Q: The target is an Acinetobacter protein containing an immunity protein 30 domain, and the binder is a 71-residue minibinder.

Target sequence: MKKFIEKVNNVLALIRSDHNSNIQKYSLNIISYVETLDYLEEQEFIFSFLFKVSKATEDDLENFSSAVYLLVNEQVNFFDQKFHYYNELNDDWEPYSSELFSKSLINNNFTHPINGKKISKNEYFDLVQPYFVASDELLGESFESQ

Starting binder: MYTEEEKDRILDKAFSKLFILRQQGVNSSNYEEYMDILVDIRVLIRLIYKDGEGLPNYEEVIAKARAARRQ

Here is the predicted structure of the unmutated complex.
């Protein structure tokens, strides 16, 4: 399905940046790979994985980051951005509220996700991290093709 | 020796910081933090994917690379 490729191209045409070809390349590589996966509704993606499938290099991190943001952008809506934290008591990653994350940034007030104690911003970002899942729009396209 | 999962986790931490900082907007007050994050990620990628088993001293390698950039 080329719906999301068209959406990416349309958004990049509005930006008119010298970097568009690299951002497009990385976005299309991610789209192409993710659309081949079975059980998309169960897949969770982190940056290190997206970096590998994007074919970006360490010299182009800014454009890689822009490509991931583009896939989350509401005009493309390929991914939903969610948050999770590492719960060392359970040795597992657990869902974390996007609303709480946003409030923490706005208020510049960071607390440990398990014990609620005040921690530094840097410690908070070590514990609470975004991850990405297929959007409802992508999942609807996947079911129609199967 | 770090497992593949531990390597992915270390790298993902650094990427997360880059992504969040860029969403907030790069400005004069966070520019050096932004550049440090870029150095961190570049070093980690080279150690993890290009040099193979090179993570045991990554914090020292990062500190030296940050210092070299600032000169």
């Amino acid at each position: 399905m080329k719906k999301f490729i068209e959406k990416v191209n349309n958004v990049l045409a509005l930006i008119r940046s010298d970097h568009n070809s690299n951002i497009q390349k990385y976005s299309l590589n991610i789209i192409s790979y993710v659309e081949t996966l079975d059980y998309l509704e169960e897949q969770e993606f982190i940056f290190s994985f997206l970096f590998k499938v994007s074919k970006a290099t360490e010299d182009d991190l800014e454009n890689f980051s822009s490509a991931v943001y583009l896939l989350v952008n509401e005009q493309v809506n390929f991914f939903d951005q969610k948050f999770h934290y590492y719960n060392e008591l359970n040795d597992d990653w657990e869902p974390y509220s996007s609303e709480l994350f946003s409030k923490s940034l706005i208020n510049n007030n960071f607390t440990h996700p398990i014990n609620g104690k005040k921690i530094s911003k840097n410690e908070y970002f070590d514990l609470v991290q975004p991850y990405f899942v297929a959007s409802d729009e992508l999942l609807g396209e996947s079911f129609e093709s199967q | 020796m770090y497992t593949e999962e531990e390597k992915d986790r270390i790298l993902d931490k650094a990427f997360s910081k880059l992504f969040i900082l860029r969403q907030q907007g790069v400005n004069s007050s966070n520019y050096e933090e932004y550049m440090d994050i870029l150095v961190d990620i570049r070093v980690l990628i080279r150690l993890i994917y290009k040099d193979g088993e090179g993570l045991p001293n990554y914090e020292e390698v990062i500190a030296k690379a940050r210092a070299a950039r600032r000169q």

Where does the binder sit?

A: Its first helix lies along a hydrophobic patch that includes target Phe47, Phe51, Tyr69 and Phe125, while its second lies against target Glu58 and Leu61. All structures and binding effects here are computed, and confirming them would take experiments.

Q: Binder Leu38 rests against target Leu61, and Gly52, in a binder loop, has no steady contact. Is binding gained or reduced with L38I and G52P?

A: Gained, by prediction, so this becomes the working design. Ile38 still meets target Leu61 and Pro52 stays off the interface, so the contacts don't explain the gain. Proline may stiffen the loop, but neither mutation is tested alone.

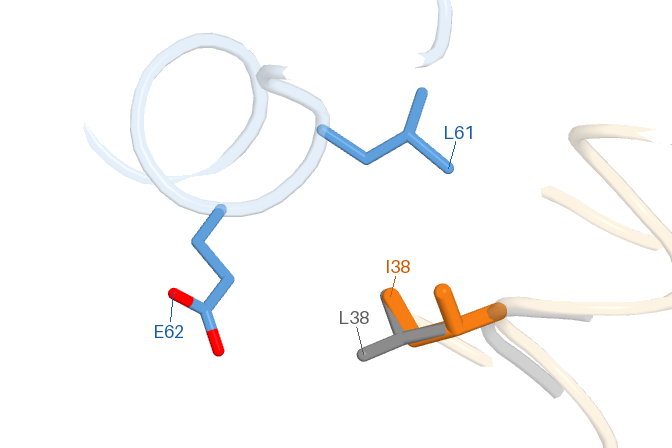
L38I beside target Leu61 and Glu62, with the old side chain gray, the new one orange and target residues blue. These views use one predicted model apiece and draw its polar contacts as dashes; the description keeps to bonds found in a majority of the models.

Q: Binder Asp12 touches target Ile46 and hydrogen-bonds to the Phe47 backbone, Lys13 touches target Asp126, and Tyr34 bonds to target Glu62. Do D12I, K13P and Y34F hurt or help?

A: They hurt badly in the prediction, leaving no reliable bound pose. Isoleucine's side chain cannot hydrogen-bond, proline probably disrupts the helix, and phenylalanine lacks tyrosine's hydroxyl. Any of these could contribute.

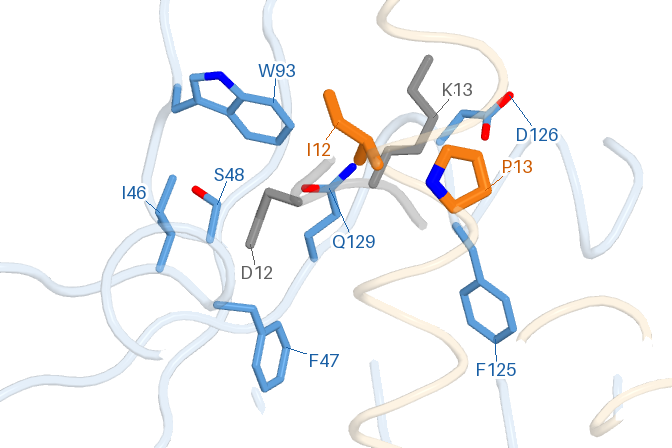
D12I and K13P laid onto the earlier pose, near target Ile46, Phe47 and Asp126.

Q: Binder Ile45 contacts target Phe51 and Glu58, while Leu55, in a binder loop, has no regular partner. Do I45V and L55F strengthen binding?

A: Yes, they strengthen predicted binding, and both carry forward. The smaller Val45 keeps the same partners and Phe55 finds none, while binder Asp8 loses its salt bridge to target Lys52. The contacts leave the improvement unexplained.

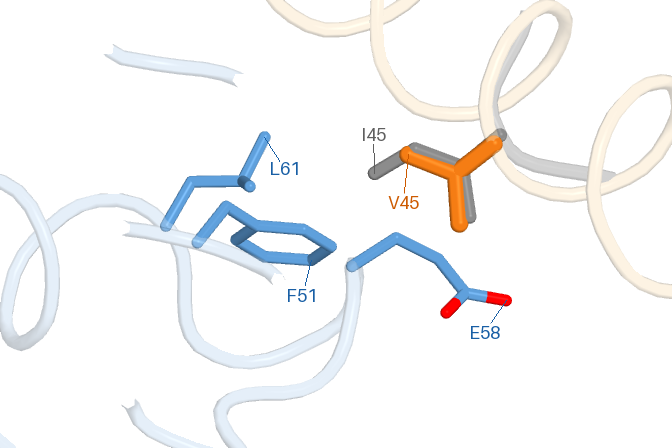
I45V beside target Phe51, Glu58 and Leu61.

Q: Binder Glu5 has no steady contact, and Arg22 hydrogen-bonds to target Ser65 and the Glu62 backbone, also touching Tyr69. Is the interaction likely to be reinforced by E5K and R22Q?

A: No, it is predicted to be left much as it is, so neither is kept. Lys5 only grazes target Asp92. Gln22 still touches target Glu62 and bonds to Ser65, suggesting that a positive charge is dispensable there.

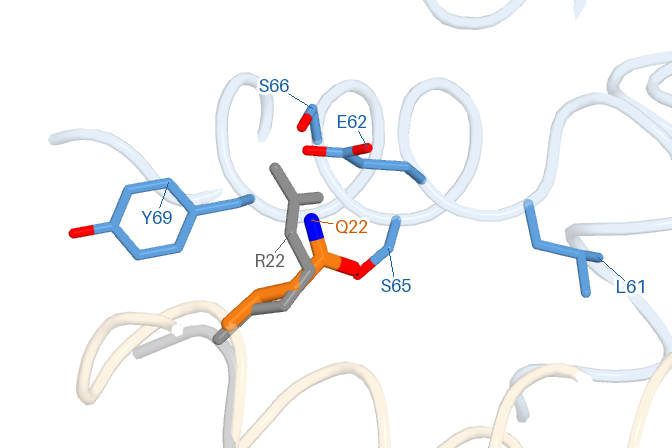
R22Q near target Glu62, Ser65 and Tyr69.

Q: Binder Leu11 touches target Ser48, Asp12 meets target Ile46 and Phe47, and Ser16 meets target Phe47, Gln129 and Pro130. With L11N, D12V and S16L, would you call the binder stronger or weaker?

A: Much weaker, as modelled, with no dependable placement on the target. Losing Asp12's hydrogen bond to the target backbone is a plausible cause, though the other mutations may share the blame.

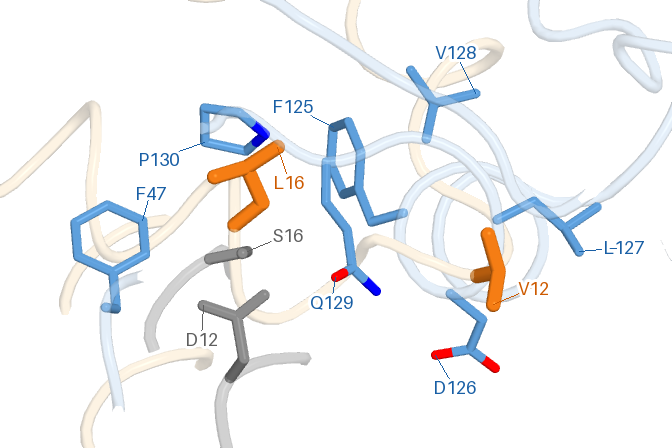
D12V and S16L laid onto the earlier pose, near target Phe47, Gln129 and Pro130.

Q: Binder Ile41 lies against target Leu61, and binder Arg46 now lacks a steady partner. If we make I41G and R46K, do we lose affinity?

A: No, we gain predicted affinity, and both join the working design. Gly41 and Lys46 only brush target Leu61 and Glu58, respectively. Elsewhere, binder Arg9 reaches target Tyr86, and Asp12's hydrogen bond moves from the backbone of target Phe47 to that of Ser48. The binder may be settling differently, but the cause is unclear.

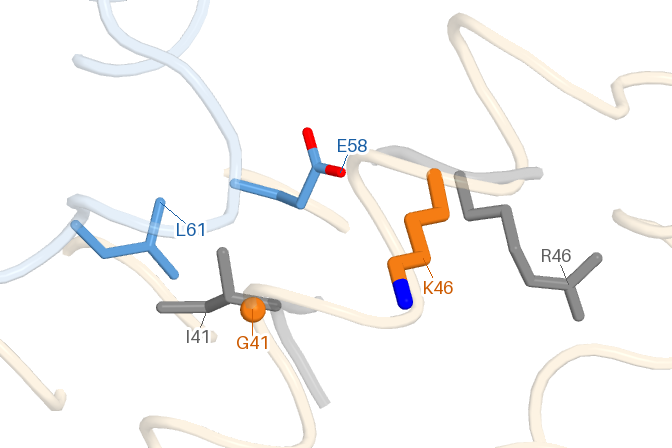
I41G and R46K beside target Glu58 and Leu61.

Q: Binder Arg9 lies on target Tyr86 and Trp93, Phe19 nestles among target Phe47, Val68, Tyr69, Gln81 and Phe132, and Tyr49 touches target Phe51. Is binding gained or reduced with R9Q, F19N and Y49H?

A: Sharply reduced, by prediction, and no convincing complex forms. Small, polar asparagine probably suits that largely aromatic pocket poorly, although its effect isn't isolated.

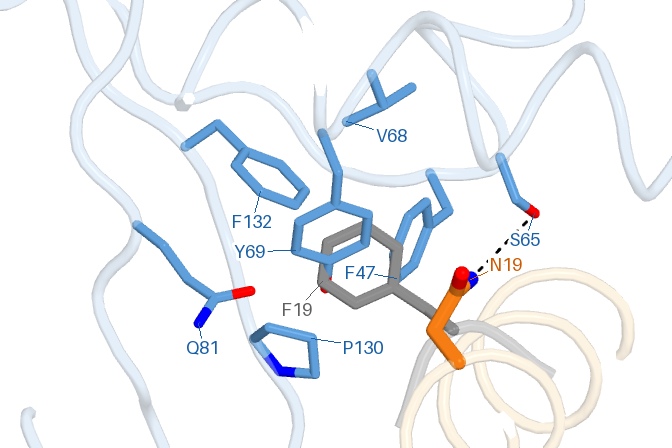
F19N among target Phe47, Val68, Tyr69 and Phe132.

Q: Binder Leu18 touches target Leu61 and Ser65, Arg22 bonds to target Glu62 and Ser66, and Arg42 rests on target Glu58 and Leu61. Say whether L18M, R22N and R42W hurt or help.

A: They are predicted to hurt greatly, and the pose is too uncertain to give contacts. Asparagine may be too short to reach its partners, or tryptophan too bulky to fit.

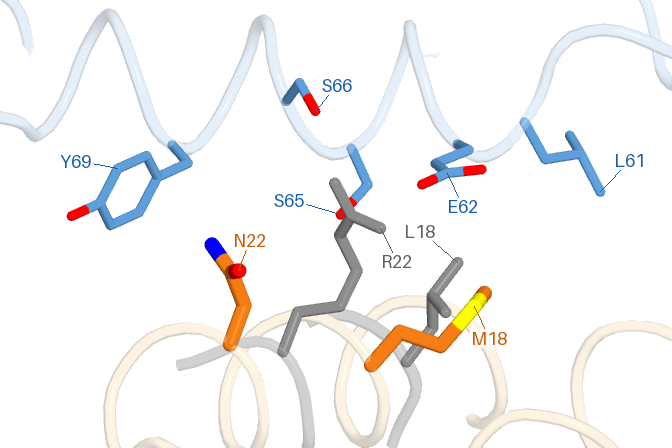
R22N and L18M near target Leu61, Glu62 and Ser65.

Q: Binder Asp12 touches target Ile46 and hydrogen-bonds to Ser48, while binder Phe19 fills the aromatic pocket. Do D12L and F19L strengthen binding?

A: No, modelled binding gets far weaker, with no trustworthy pose. Leucine offers neither aspartate's hydrogen bonds nor phenylalanine's broad ring, and either loss could be responsible.

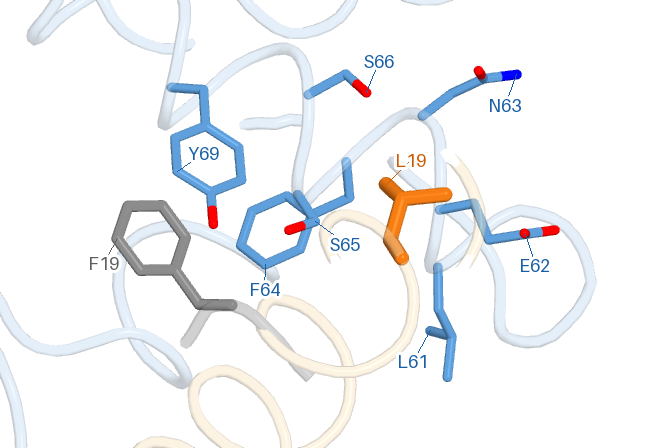
F19L laid onto the earlier pose, with target Phe64, Ser65 and Tyr69.

Q: Binder Glu5 remains unpartnered, Ser16 touches target Phe47, Gln129 and Pro130, and Arg22 forms a salt bridge with target Glu62. Are E5K, S16Q and R22Q likely to reinforce the interaction?

A: Yes, it is predicted to be reinforced, and this variant becomes the working design. Gln16 lies against target Phe125 and Pro130 and hydrogen-bonds to the Val128 backbone. Lys5 bonds to the backbone of target Asp91, and Gln22 to target Ser65 and the Glu62 backbone. Since E5K with R22Q changes little on an earlier design, Gln16's longer polar reach is the likeliest explanation.

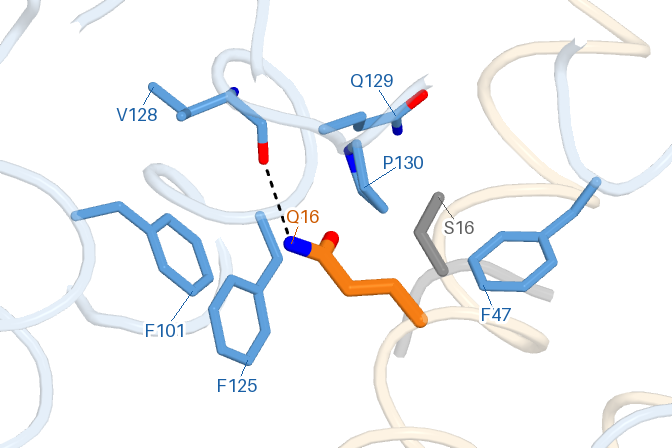
S16Q near target Phe125, Val128 and Pro130.

Q: Binder Lys13 engages target Asn122, Phe125 and Asp126, and Ile20 rests on target Phe101 and Phe125. Would K13R and I20R make a stronger or weaker binder?

A: Neither; predicted binding is comparable, and the working design stands. Arg13 keeps the salt bridge to target Asp126 but loses Asn122. Arg20 keeps both rings, adds target Phe83 and bonds to Gln81, so gains and losses may cancel.

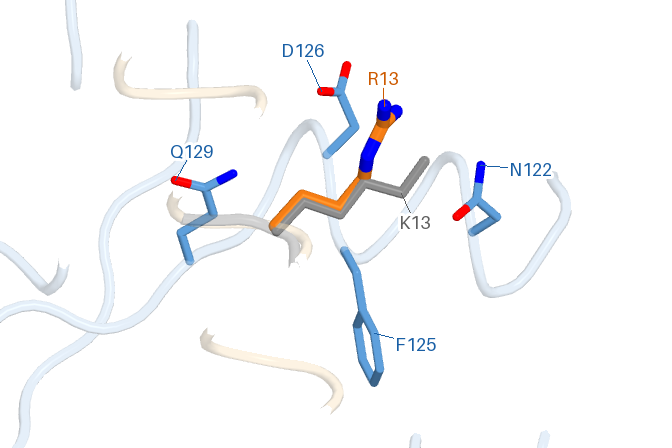
K13R beside target Asn122, Phe125 and Asp126.

Q: Binder Lys5 bonds to the backbone of target Asp91, and Asp12 bonds to target Phe47 and Ser48. If we make K5A and D12E, do we lose affinity?

A: Yes, predicted affinity falls, so both are dropped. Ala5 has no steady contact, and binder Asp8 loses target Ile46 and Ser48. Glu12 keeps aspartate's contacts, but its extra length may nudge the helix. Either mutation could account for the decline.

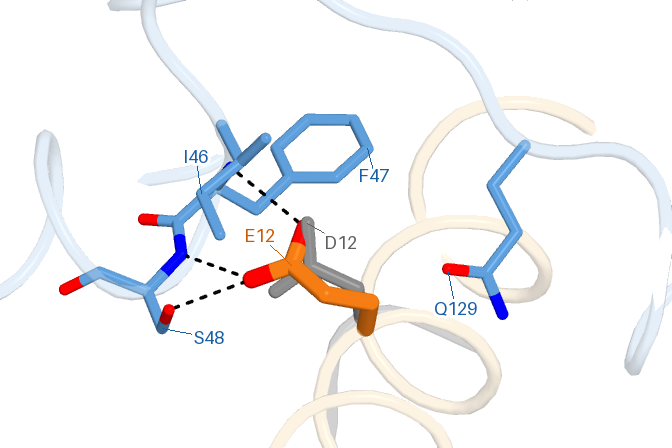
D12E beside target Ile46, Phe47 and Ser48.

Q: Binder Leu11 touches target Ser48, Phe19 occupies its pocket, and Tyr49 meets target Phe51 and Lys52. Is binding gained or reduced with L11F, F19M and Y49W?

A: Greatly reduced, as computed. Phe11 picks up target Phe51 while Trp49 loses it, and Met19 retains only target Phe47, giving up Val68, Tyr69 and Phe132. This again suggests that the pocket needs a ring to fill it.

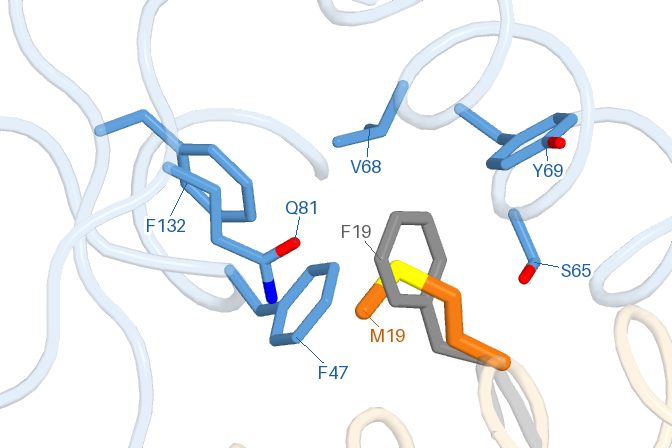
F19M among target Phe47, Val68, Tyr69 and Phe132.

Q: Binder Phe15 sits against target Phe47, Phe51, Leu61 and Phe64, and Lys50 forms a salt bridge with target Glu58. Do F15H and K50I hurt or help?

A: Neither, by prediction, and they aren't adopted. His15 keeps the three aromatic partners, perhaps because it is also a flat ring. Ile50 merely skims target Glu58, so that salt bridge seems dispensable.

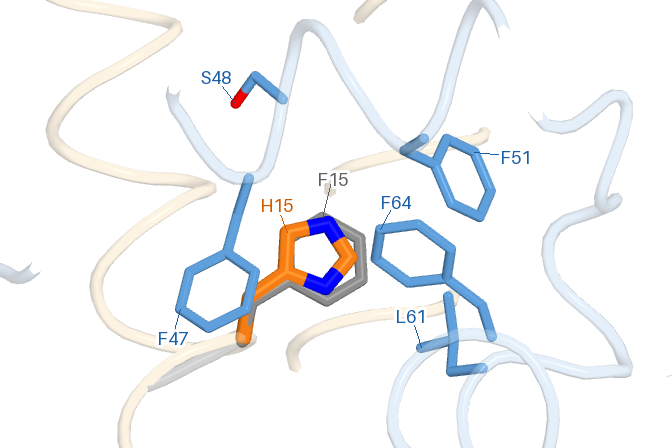
F15H among target Phe47, Phe51, Leu61 and Phe64.

Q: Binder Lys5 still bonds to target Asp91, and Asp12 to target Phe47 and Ser48. Do K5F and D12N strengthen binding?

A: No, computed binding stays about the same, and the working design is unchanged. Phe5 settles against target Tyr86 and Trp93. Asn12 keeps the hydrogen bonds to target Ser48, suggesting that a short polar side chain matters more here than charge.

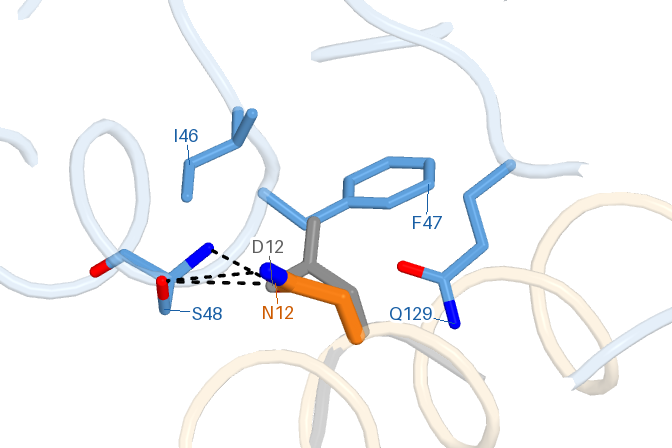
D12N beside target Ile46, Phe47 and Ser48.

Q: Binder Phe15 sits in its hydrophobic cluster, Lys46 touches target Glu58, and Pro56, in a binder loop, has no steady contact. Is the interaction likely to be reinforced by F15L, K46R and P56E?

A: No, it is expected to be left about as it is, and none is kept. Leu15 holds target Phe47 and Leu61, Arg46 hardly reaches target Glu58, and Glu56 finds no partner. Binder position 15 apparently manages without a ring.

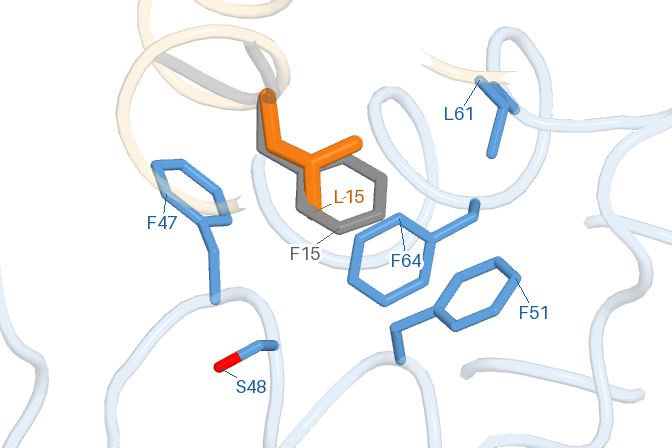
F15L among target Phe47, Phe51, Leu61 and Phe64.

Q: Which design is best overall?

A: The one carrying E5K, S16Q, R22Q, L38I, I41G, I45V, R46K, G52P and L55F, which is predicted to bind far better than the start, with a confidently modelled interface.

Its sequence: MYTEKEKDRILDKAFQKLFILQQQGVNSSNYEEYMDIIVDGRVLVKLIYKDPEGFPNYEEVIAKARAARRQ

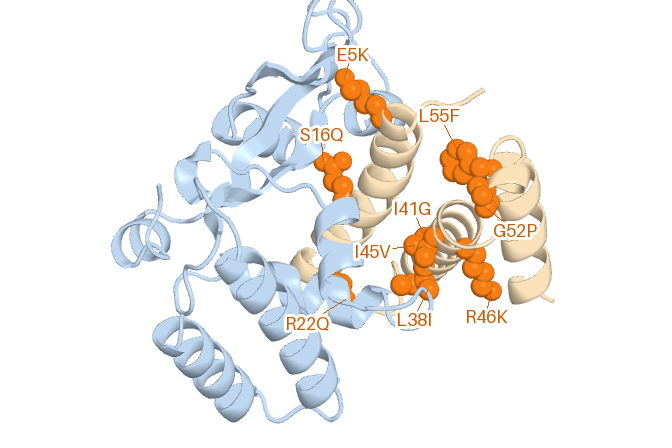
The final complex, with the target pale blue, the binder pale orange and side chains that differ from the start as orange spheres.

Q: What does this target want from a binder?

A: The predictions favor an interface carried mainly by the binder's first helix. They favor phenylalanine at 19 for the aromatic pocket, aspartate or asparagine at 12 to hydrogen-bond with target Ser48, and glutamine at 16 to reach the backbone of target Val128. Binder position 13 accepts lysine or arginine opposite target Asp126, 15 accepts phenylalanine, histidine or leucine, and 22 accepts glutamine or arginine. The second helix tolerates smaller residues at 41 and 45.

The predictions argue against hydrophobic residues at binder position 12, replacing Phe19, and proline within the first helix. Each of these lessons is an inference from mutations made in combination.